# Tuning a nanobody against a NIL domain from Chloroflexota

This site poses a problem of mixed chemistry. Its β-strands carry small nonpolar side chains beside long, charged arginines, with further acids and bases nearby, so a binder has to cover greasy surface without leaving buried charges unpaired. The target is a NIL domain-containing protein from Chloroflexota, possibly just one domain of it. All structures and outcomes here are computed predictions, and real binding may differ.

Target sequence: MFAKTVKEQILRIRVPGDIPYETLFDQIFSKYLLRANLIAVESVQAGTLTELLYGIEFKRGVTPQDFLQELRKLNDNNKIALVRGYHEVDL

Starting nanobody: DVQLVESGGGLVNPGGSLRLSCAASGRTVGSYSMGWFRQAPGKEREFVVAINRRGNSGDAVSLEGRFTISRDNAKNTVYLQINSLRPEDTAVYYCASDGAGSSRLLYFDDEYDYWGQGTLVTVSS

Folding the sequences together gives this model.
Amino acid sequence: MFAKTVKEQILRIRVPGDIPYETLFDQIFSKYLLRANLIAVESVQAGTLTELLYGIEFKRGVTPQDFLQELRKLNDNNKIALVRGYHEVDL
Amino acid sequence: DVQLVESGGGLVNPGGSLRLSCAASGRTVGSYSMGWFRQAPGKEREFVVAINRRGNSGDAVSLEGRFTISRDNAKNTVYLQINSLRPEDTAVYYCASDGAGSSRLLYFDDEYDYWGQGTLVTVSS
Repeated sequence: MFAKTVKEQILRIRVPGDIPYETLFDQIFSKYLLRANLIAVESVQAGTLTELLYGIEFKRGVTPQDFLQELRKLNDNNKIALVRGYHEVDL
Repeated sequence: DVQLVESGGGLVNPGGSLRLSCAASGRTVGSYSMGWFRQAPGKEREFVVAINRRGNSGDAVSLEGRFTISRDNAKNTVYLQINSLRPEDTAVYYCASDGAGSSRLLYFDDEYDYWGQGTLVTVSS
């Protein structure tokens, strides 16, 4: 299935594995996003990192680059990818 | 033995277009995840676009849809089409392949096991 809306995008973000992730990005998400849906949580790199997969939709008028900069303040400069998606989600 | 060889880099004017090629040997490009990354001088290598073995593709949002991946299984080659070139697109472009043939899109460089030597794209300012 191909993505039906050009607005929905996939955020993959890694954070240190010892950080509680459940509310970590709430303020940033509420500032930039109309919606965020946590699709998956995975322990990676032998447990040193947690990887979070979100389906997201931006508010009108916001800049994705600013959003990514805000996220980097909280993810300890670990990897982030914001991808224009079609529909692929591994579970 | 898996080898990836990028070609097609060069000097281009802003607003131009360029197609890069990645010729593969030692595996069939249609059976693996393939990706393009780039590295500008003094910067970290960054994700550009990927295609998985199912044929689904995804591209970095920051690149505004200017980059497209495709593949030609008969030539065992993957392509990167770059449109509306900007000076900030100046970088060495790398083709990469995963080891296992994932059915998902792979966005991070540490998810790829085989890498080409890169081809330089320079966009004049």

Numbering runs sequentially along each chain and follows no antibody scheme. Every replacement is in the nanobody, and each variant is compared with the parent sequence, meaning the best design up to that point.

## Variant 1

Replacing Gly58 with Ala in CDR2 raises predicted affinity. Glycine only grazes target Val83 and Arg84, whereas the new methyl group rests against Val83, plausibly filling a small nonpolar gap. Neighboring binder Asp59 also gains a hydrogen bond and close contact with target Tyr86. Ala58 joins the parent sequence.

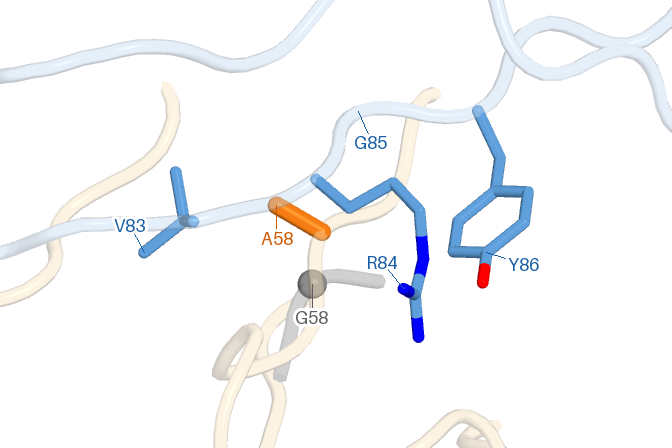
Gly58 to Ala, with the old side chain in gray, the new one in orange, and target Val83, Arg84, Gly85 and Tyr86 in blue. The close-ups each come from a single predicted structure, whose polar contacts are dashed; only those that persist from model to model count as bonds in the text.

## Variant 2

With Asn56 to Asp, Ser57 to Gly and Phe108 to Met, the design underperforms in silico. The CDR2 pair changes little, and position 57 keeps its backbone hydrogen bond to target Tyr86. In CDR3, Phe108 lies against target Arg12, Arg14, Lys79, Ile80 and Ala81, while methionine reaches only Arg12 and Ala81. That shrunken footprint is the likeliest cause, though it is not tested alone.

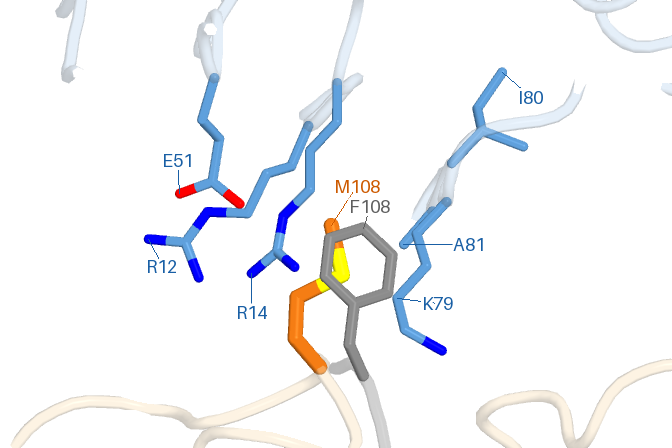
Phe108 to Met among target Arg12, Arg14, Lys79, Ile80 and Ala81.

## Variant 3

Phe108 to Ile, by itself, is expected to hurt badly. The variant cannot be placed reliably on the target, so its contacts are unknown. Since isoleucine is also hydrophobic, greasiness seems insufficient: a flat ring can lie along arginine and lysine side chains as a short, branched group cannot.

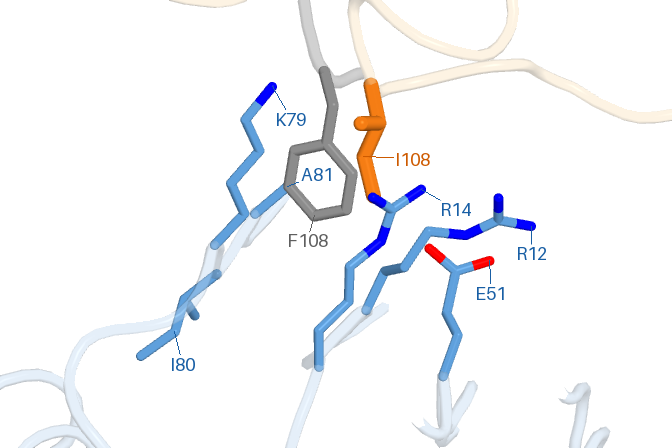
Phe108 to Ile near target Arg12, Arg14, Lys79 and Ala81.

## Variant 4

Predicted affinity falls when Asp59 in CDR2 changes to Arg. The aspartate forms a backbone hydrogen bond and a salt bridge with target Arg84, and also hydrogen bonds to Tyr86. No dependable binding geometry emerges for the variant, but putting a positive charge opposite Arg84 probably turns attraction into repulsion.

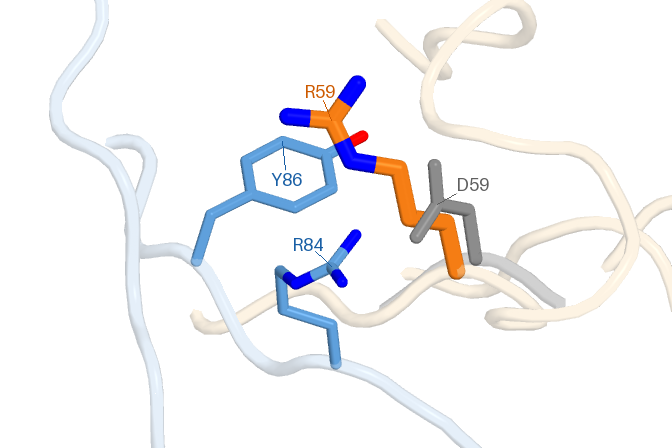
Asp59 to Arg beside target Arg84 and Tyr86.

## Variant 5

Together, Ser33 to Ala, Ser103 to Thr and Tyr107 to Leu are predicted to stabilize the complex greatly. Binder positions 33 (CDR1) and 103 (CDR3) make no lasting target contact before or after. Leu107 in CDR3 covers the same target residues as tyrosine: Arg12, Ala81 and Val83. A compact aliphatic group may fit this patch better, but the contacts do not explain the gain or assign the credit. All three replacements are carried forward.

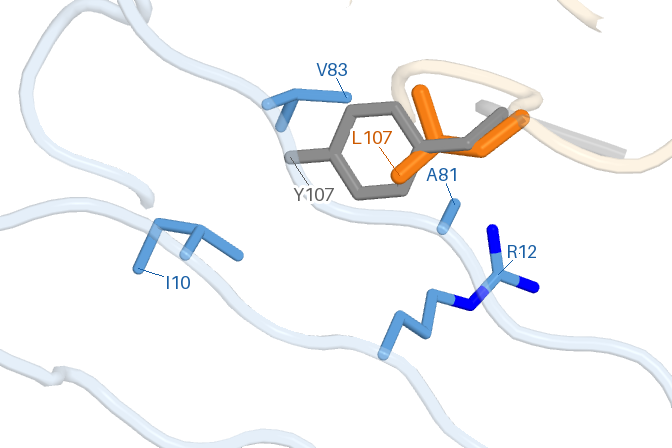
Tyr107 to Leu with target Ile10, Arg12, Ala81 and Val83.

## Variant 6

The combination of Ser57 to Asp, Asp109 to Gly and Asp110 to Ser is expected to hurt. In CDR3, Asp109 gives up its salt bridge to target Lys79, and Asp110 loses its bridge to Arg14 and its hydrogen bond to Gln45. Binder Asp57 and Asp59 both pick up salt bridges with target Lys7, which apparently fail to compensate.

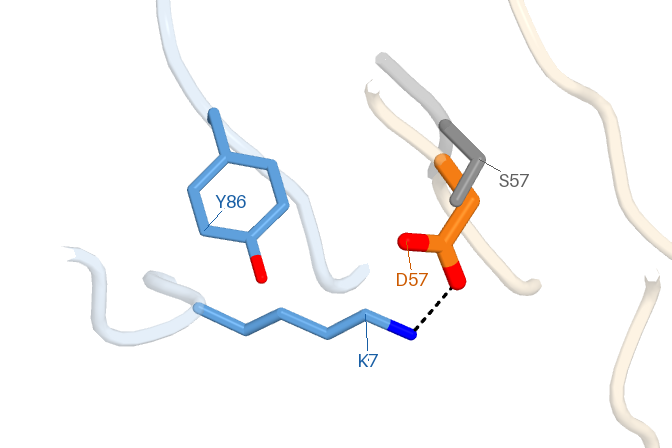
Ser57 to Asp near target Lys7 and Tyr86.

## Variant 7

Changing Leu107 to Gln lowers predicted affinity. Glutamine still touches target Ala81 and Val83 and now hydrogen bonds to Arg12, while binder Leu105 loses its backbone hydrogen bond to that arginine. The new bond may therefore be merely a trade, paid for by placing a polar amide against nonpolar side chains.

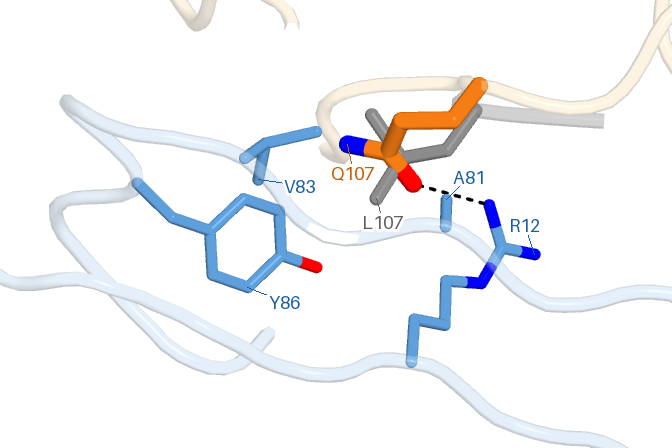
Leu107 to Gln with target Arg12, Ala81, Val83 and Tyr86.

## Variant 8

Leu106 to Ile, Phe108 to Arg and Glu111 to Tyr, all in CDR3, are predicted to destabilize the complex severely. Its modelled arrangement becomes uncertain. Leu106 only brushes target Arg12 in the parent sequence, so the stronger suspects are the positive charge put among basic target residues at 108 and the removal of the acid that pairs with Arg12 at 111.

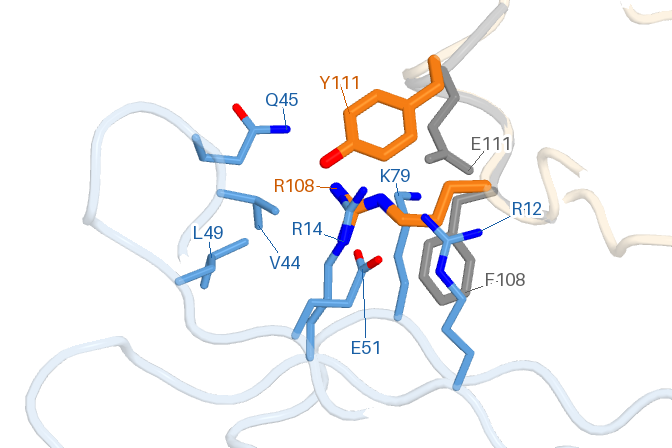
Phe108 to Arg and Glu111 to Tyr, overlaid on the earlier design's pose, near target Arg12, Arg14, Glu51 and Lys79.

## Variant 9

With only Phe108 to Gln, predicted affinity falls steeply. No trustworthy placement is found. Glutamine could in principle hydrogen bond to the surrounding target arginines, yet it fares poorly, as isoleucine does. Both lack a broad aromatic face, which suggests that the ring itself matters.

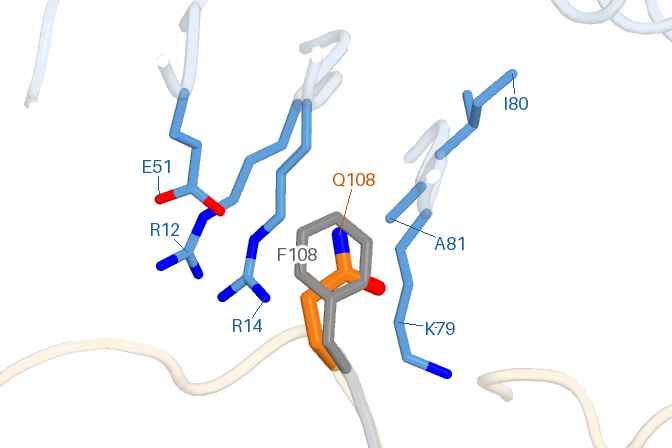
Phe108 to Gln near target Arg12, Arg14, Lys79 and Ala81.

## Variant 10

A design carrying Ser57 to Asn, Phe108 to Ile and Asp109 to Glu underperforms by a wide margin in silico. Its position on the target is unresolved. Ile108 is already damaging alone, so this says little about Asn57, or about whether a longer acid at 109 could still pair with target Lys79.

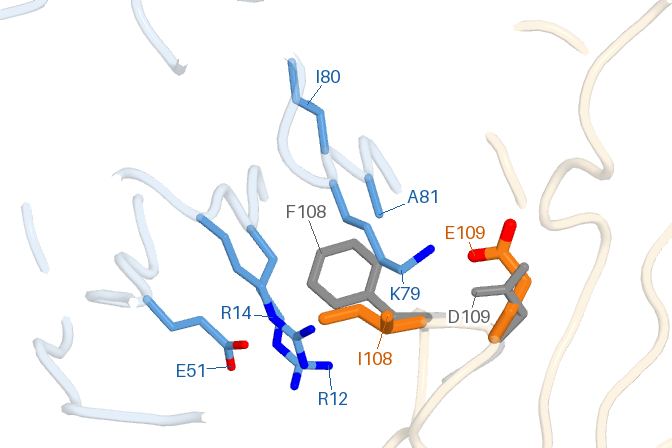
Phe108 to Ile and Asp109 to Glu, overlaid on the earlier design's pose, near target Arg12, Arg14 and Lys79.

## Variant 11

Thr28 to Ala, Ala58 to Gln and Leu107 to Tyr are expected to hurt considerably. Binder position 28 in CDR1 stays off the interface. Gln58 touches target Tyr86 as well as Val83, and Tyr107 meets the same residues as leucine, but binder Leu105 loses its backbone hydrogen bond to target Arg12. The result fits a preference for compact side chains at 58 and 107 without isolating either.

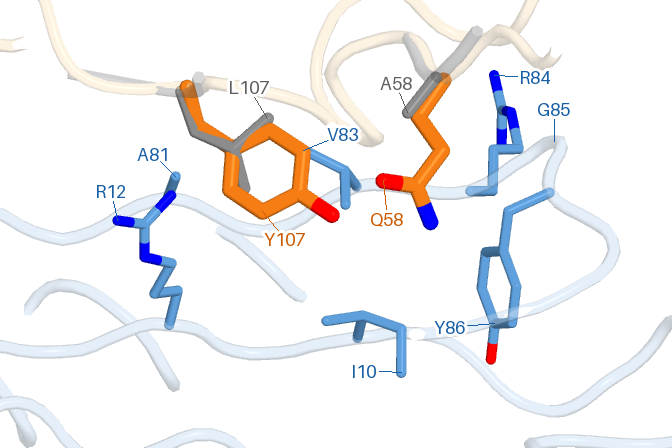
Ala58 to Gln and Leu107 to Tyr with target Arg12, Ala81, Val83 and Tyr86.

## Variant 12

The CDR3 replacements Gly99 to Lys, Ala100 to Gly and Ser102 to Ala give a design that outperforms its parent sequence in silico. None of these positions holds a steady target contact, before or after. Elsewhere, binder Arg54 gains a hydrogen bond to the backbone of target Val89, and Ala58 settles against target Tyr86. The benefit may be indirect, through loop shape. All three are kept.

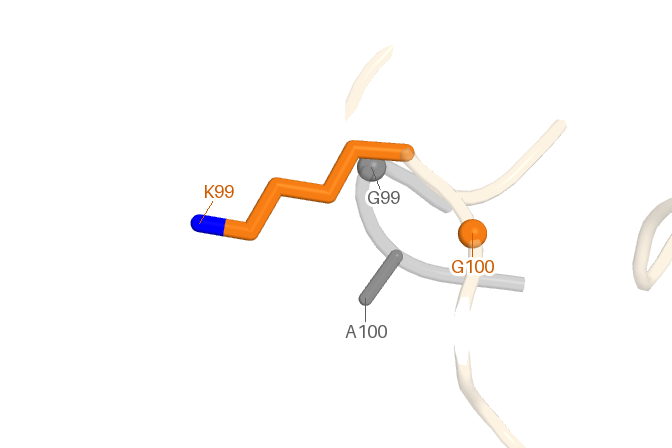
Gly99 to Lys and Ala100 to Gly, with no target residue close enough to be drawn.

## Variant 13

Predicted affinity drops sharply with Asn56 to Ser, Asp59 to Ser and Arg104 to Gly. Ser56 preserves a hydrogen bond to target Asp90, and Ser59 keeps the backbone bond to target Arg84 but not the salt bridge. In CDR3, removing Arg104 erases bridges to target Glu42 and Glu51. Losing charge pairs in both loops probably outweighs a regained bridge between binder Glu111 and target Arg12.

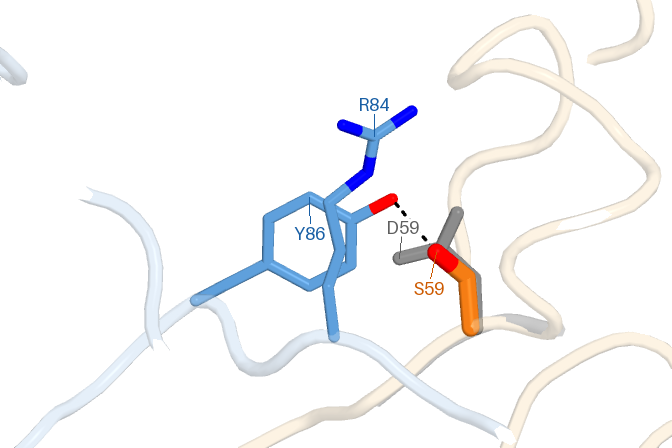
Asp59 to Ser beside target Arg84 and Tyr86.

## Variant 14

Combining Asn56 to Arg, Asp59 to Gln and Asp110 to Glu is predicted to destabilize the complex strongly. Arg56 forms salt bridges with target Glu88 and Asp90, and Glu110 retains the bonds to target Arg14 and Gln45 while slipping off Lys79. Neutral Gln59, however, cannot pair its charge with target Arg84, and binder Arg54 loses its bond to target Val89. Variant 13 shares both losses, making them reasonable suspects.

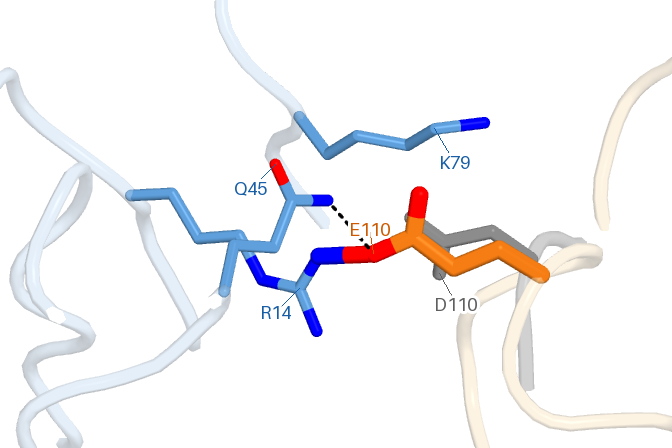
Asp110 to Glu with target Arg14, Gln45 and Lys79.

## Variant 15

Glu111 to Trp, on its own, is expected to hurt a great deal. In this parent sequence the glutamate merely skims target Arg14, and tryptophan only skims Arg14 and Glu51. Contacts shift elsewhere: binder Leu105 gains a backbone bond to target Asp90, while Ala58 leaves target Tyr86 and Asp110 leaves target Lys79. These changes do not clearly explain the penalty; added bulk or lost negative charge may be responsible.

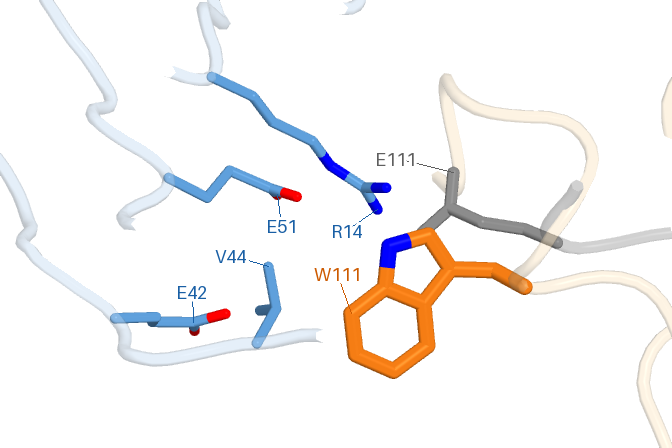
Glu111 to Trp near target Arg14, Glu42, Val44 and Glu51.

## Variant 16

With Asp59 to Glu, Leu107 to Tyr and Phe108 to Asp, the design underperforms heavily in silico. It has no well-defined position on the target. An acid at 108 might seem suited to the basic surroundings, but it sacrifices the ring spanning target Arg12, Arg14, Lys79, Ile80 and Ala81. That could suffice, so Glu59 and Tyr107 cannot be judged here.

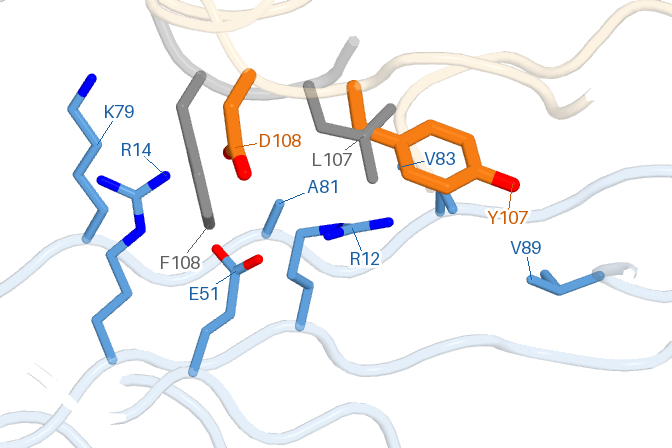
Phe108 to Asp and Leu107 to Tyr near target Arg12, Arg14, Ala81 and Val83.

## Variant 17

Arg104 to Gly alone lowers predicted affinity. The arginine sits close to the like charge of target Arg12, but also bridges target Glu42 and Glu51. Glycine makes no lasting contact, and binder Asn52 loses its hydrogen bond to target Asp90, although binder Glu111 pairs with Arg12 again. The bridges seem worth the nearby repulsion. The penalty is smaller than in variant 13, suggesting that the CDR2 replacements contribute there.

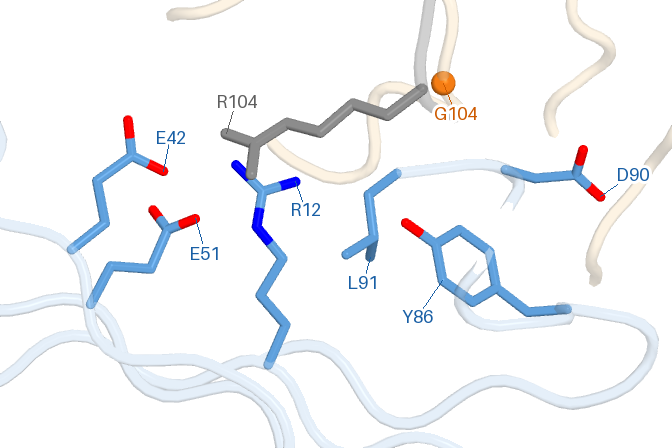
Arg104 to Gly among target Arg12, Glu42, Glu51 and Asp90.

## The resulting design

The best design overall is variant 12, which far outperforms the starting nanobody in silico and has a confidently modelled interface. It carries Ala33, Ala58, Lys99, Gly100, Ala102, Thr103 and Leu107.

Final sequence: DVQLVESGGGLVNPGGSLRLSCAASGRTVGSYAMGWFRQAPGKEREFVVAINRRGNSADAVSLEGRFTISRDNAKNTVYLQINSLRPEDTAVYYCASDKGGATRLLLFDDEYDYWGQGTLVTVSS

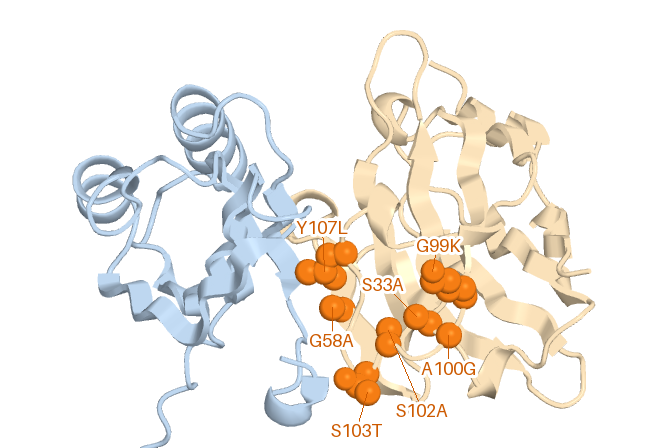
The whole final complex, with the target in pale blue, the binder in pale orange, and side chains that differ from the start as orange spheres.

## What this target wants from a binder

The predictions favor a nonpolar core. Binder Phe108 spreads its ring across target Arg12, Arg14, Lys79, Ile80 and Ala81, and every variant lacking it fares worse. Leu107 and Ala58 supply compact nonpolar groups around target Val83. Framework residues Phe47 and Val61 also touch Val83, and Val61 bonds to the backbone of target Leu82, though neither is varied.

Around that core, the predictions favor matched charges: binder Asp59 facing target Arg84, Arg104 reaching target Glu42 and Glu51, and, on evidence from combined replacements, Asp109 and Asp110 facing target Lys79 and Arg14. Binder Asn52, Arg54 and Asn56 add polar contacts to target Asp90.

They disfavor losing the ring at binder position 108, a polar amide at 107, a positive or neutral residue at 59, and tryptophan at 111. A new hydrogen bond or salt bridge does not guarantee higher predicted affinity, while CDR3 positions away from the interface can still be worth exploring.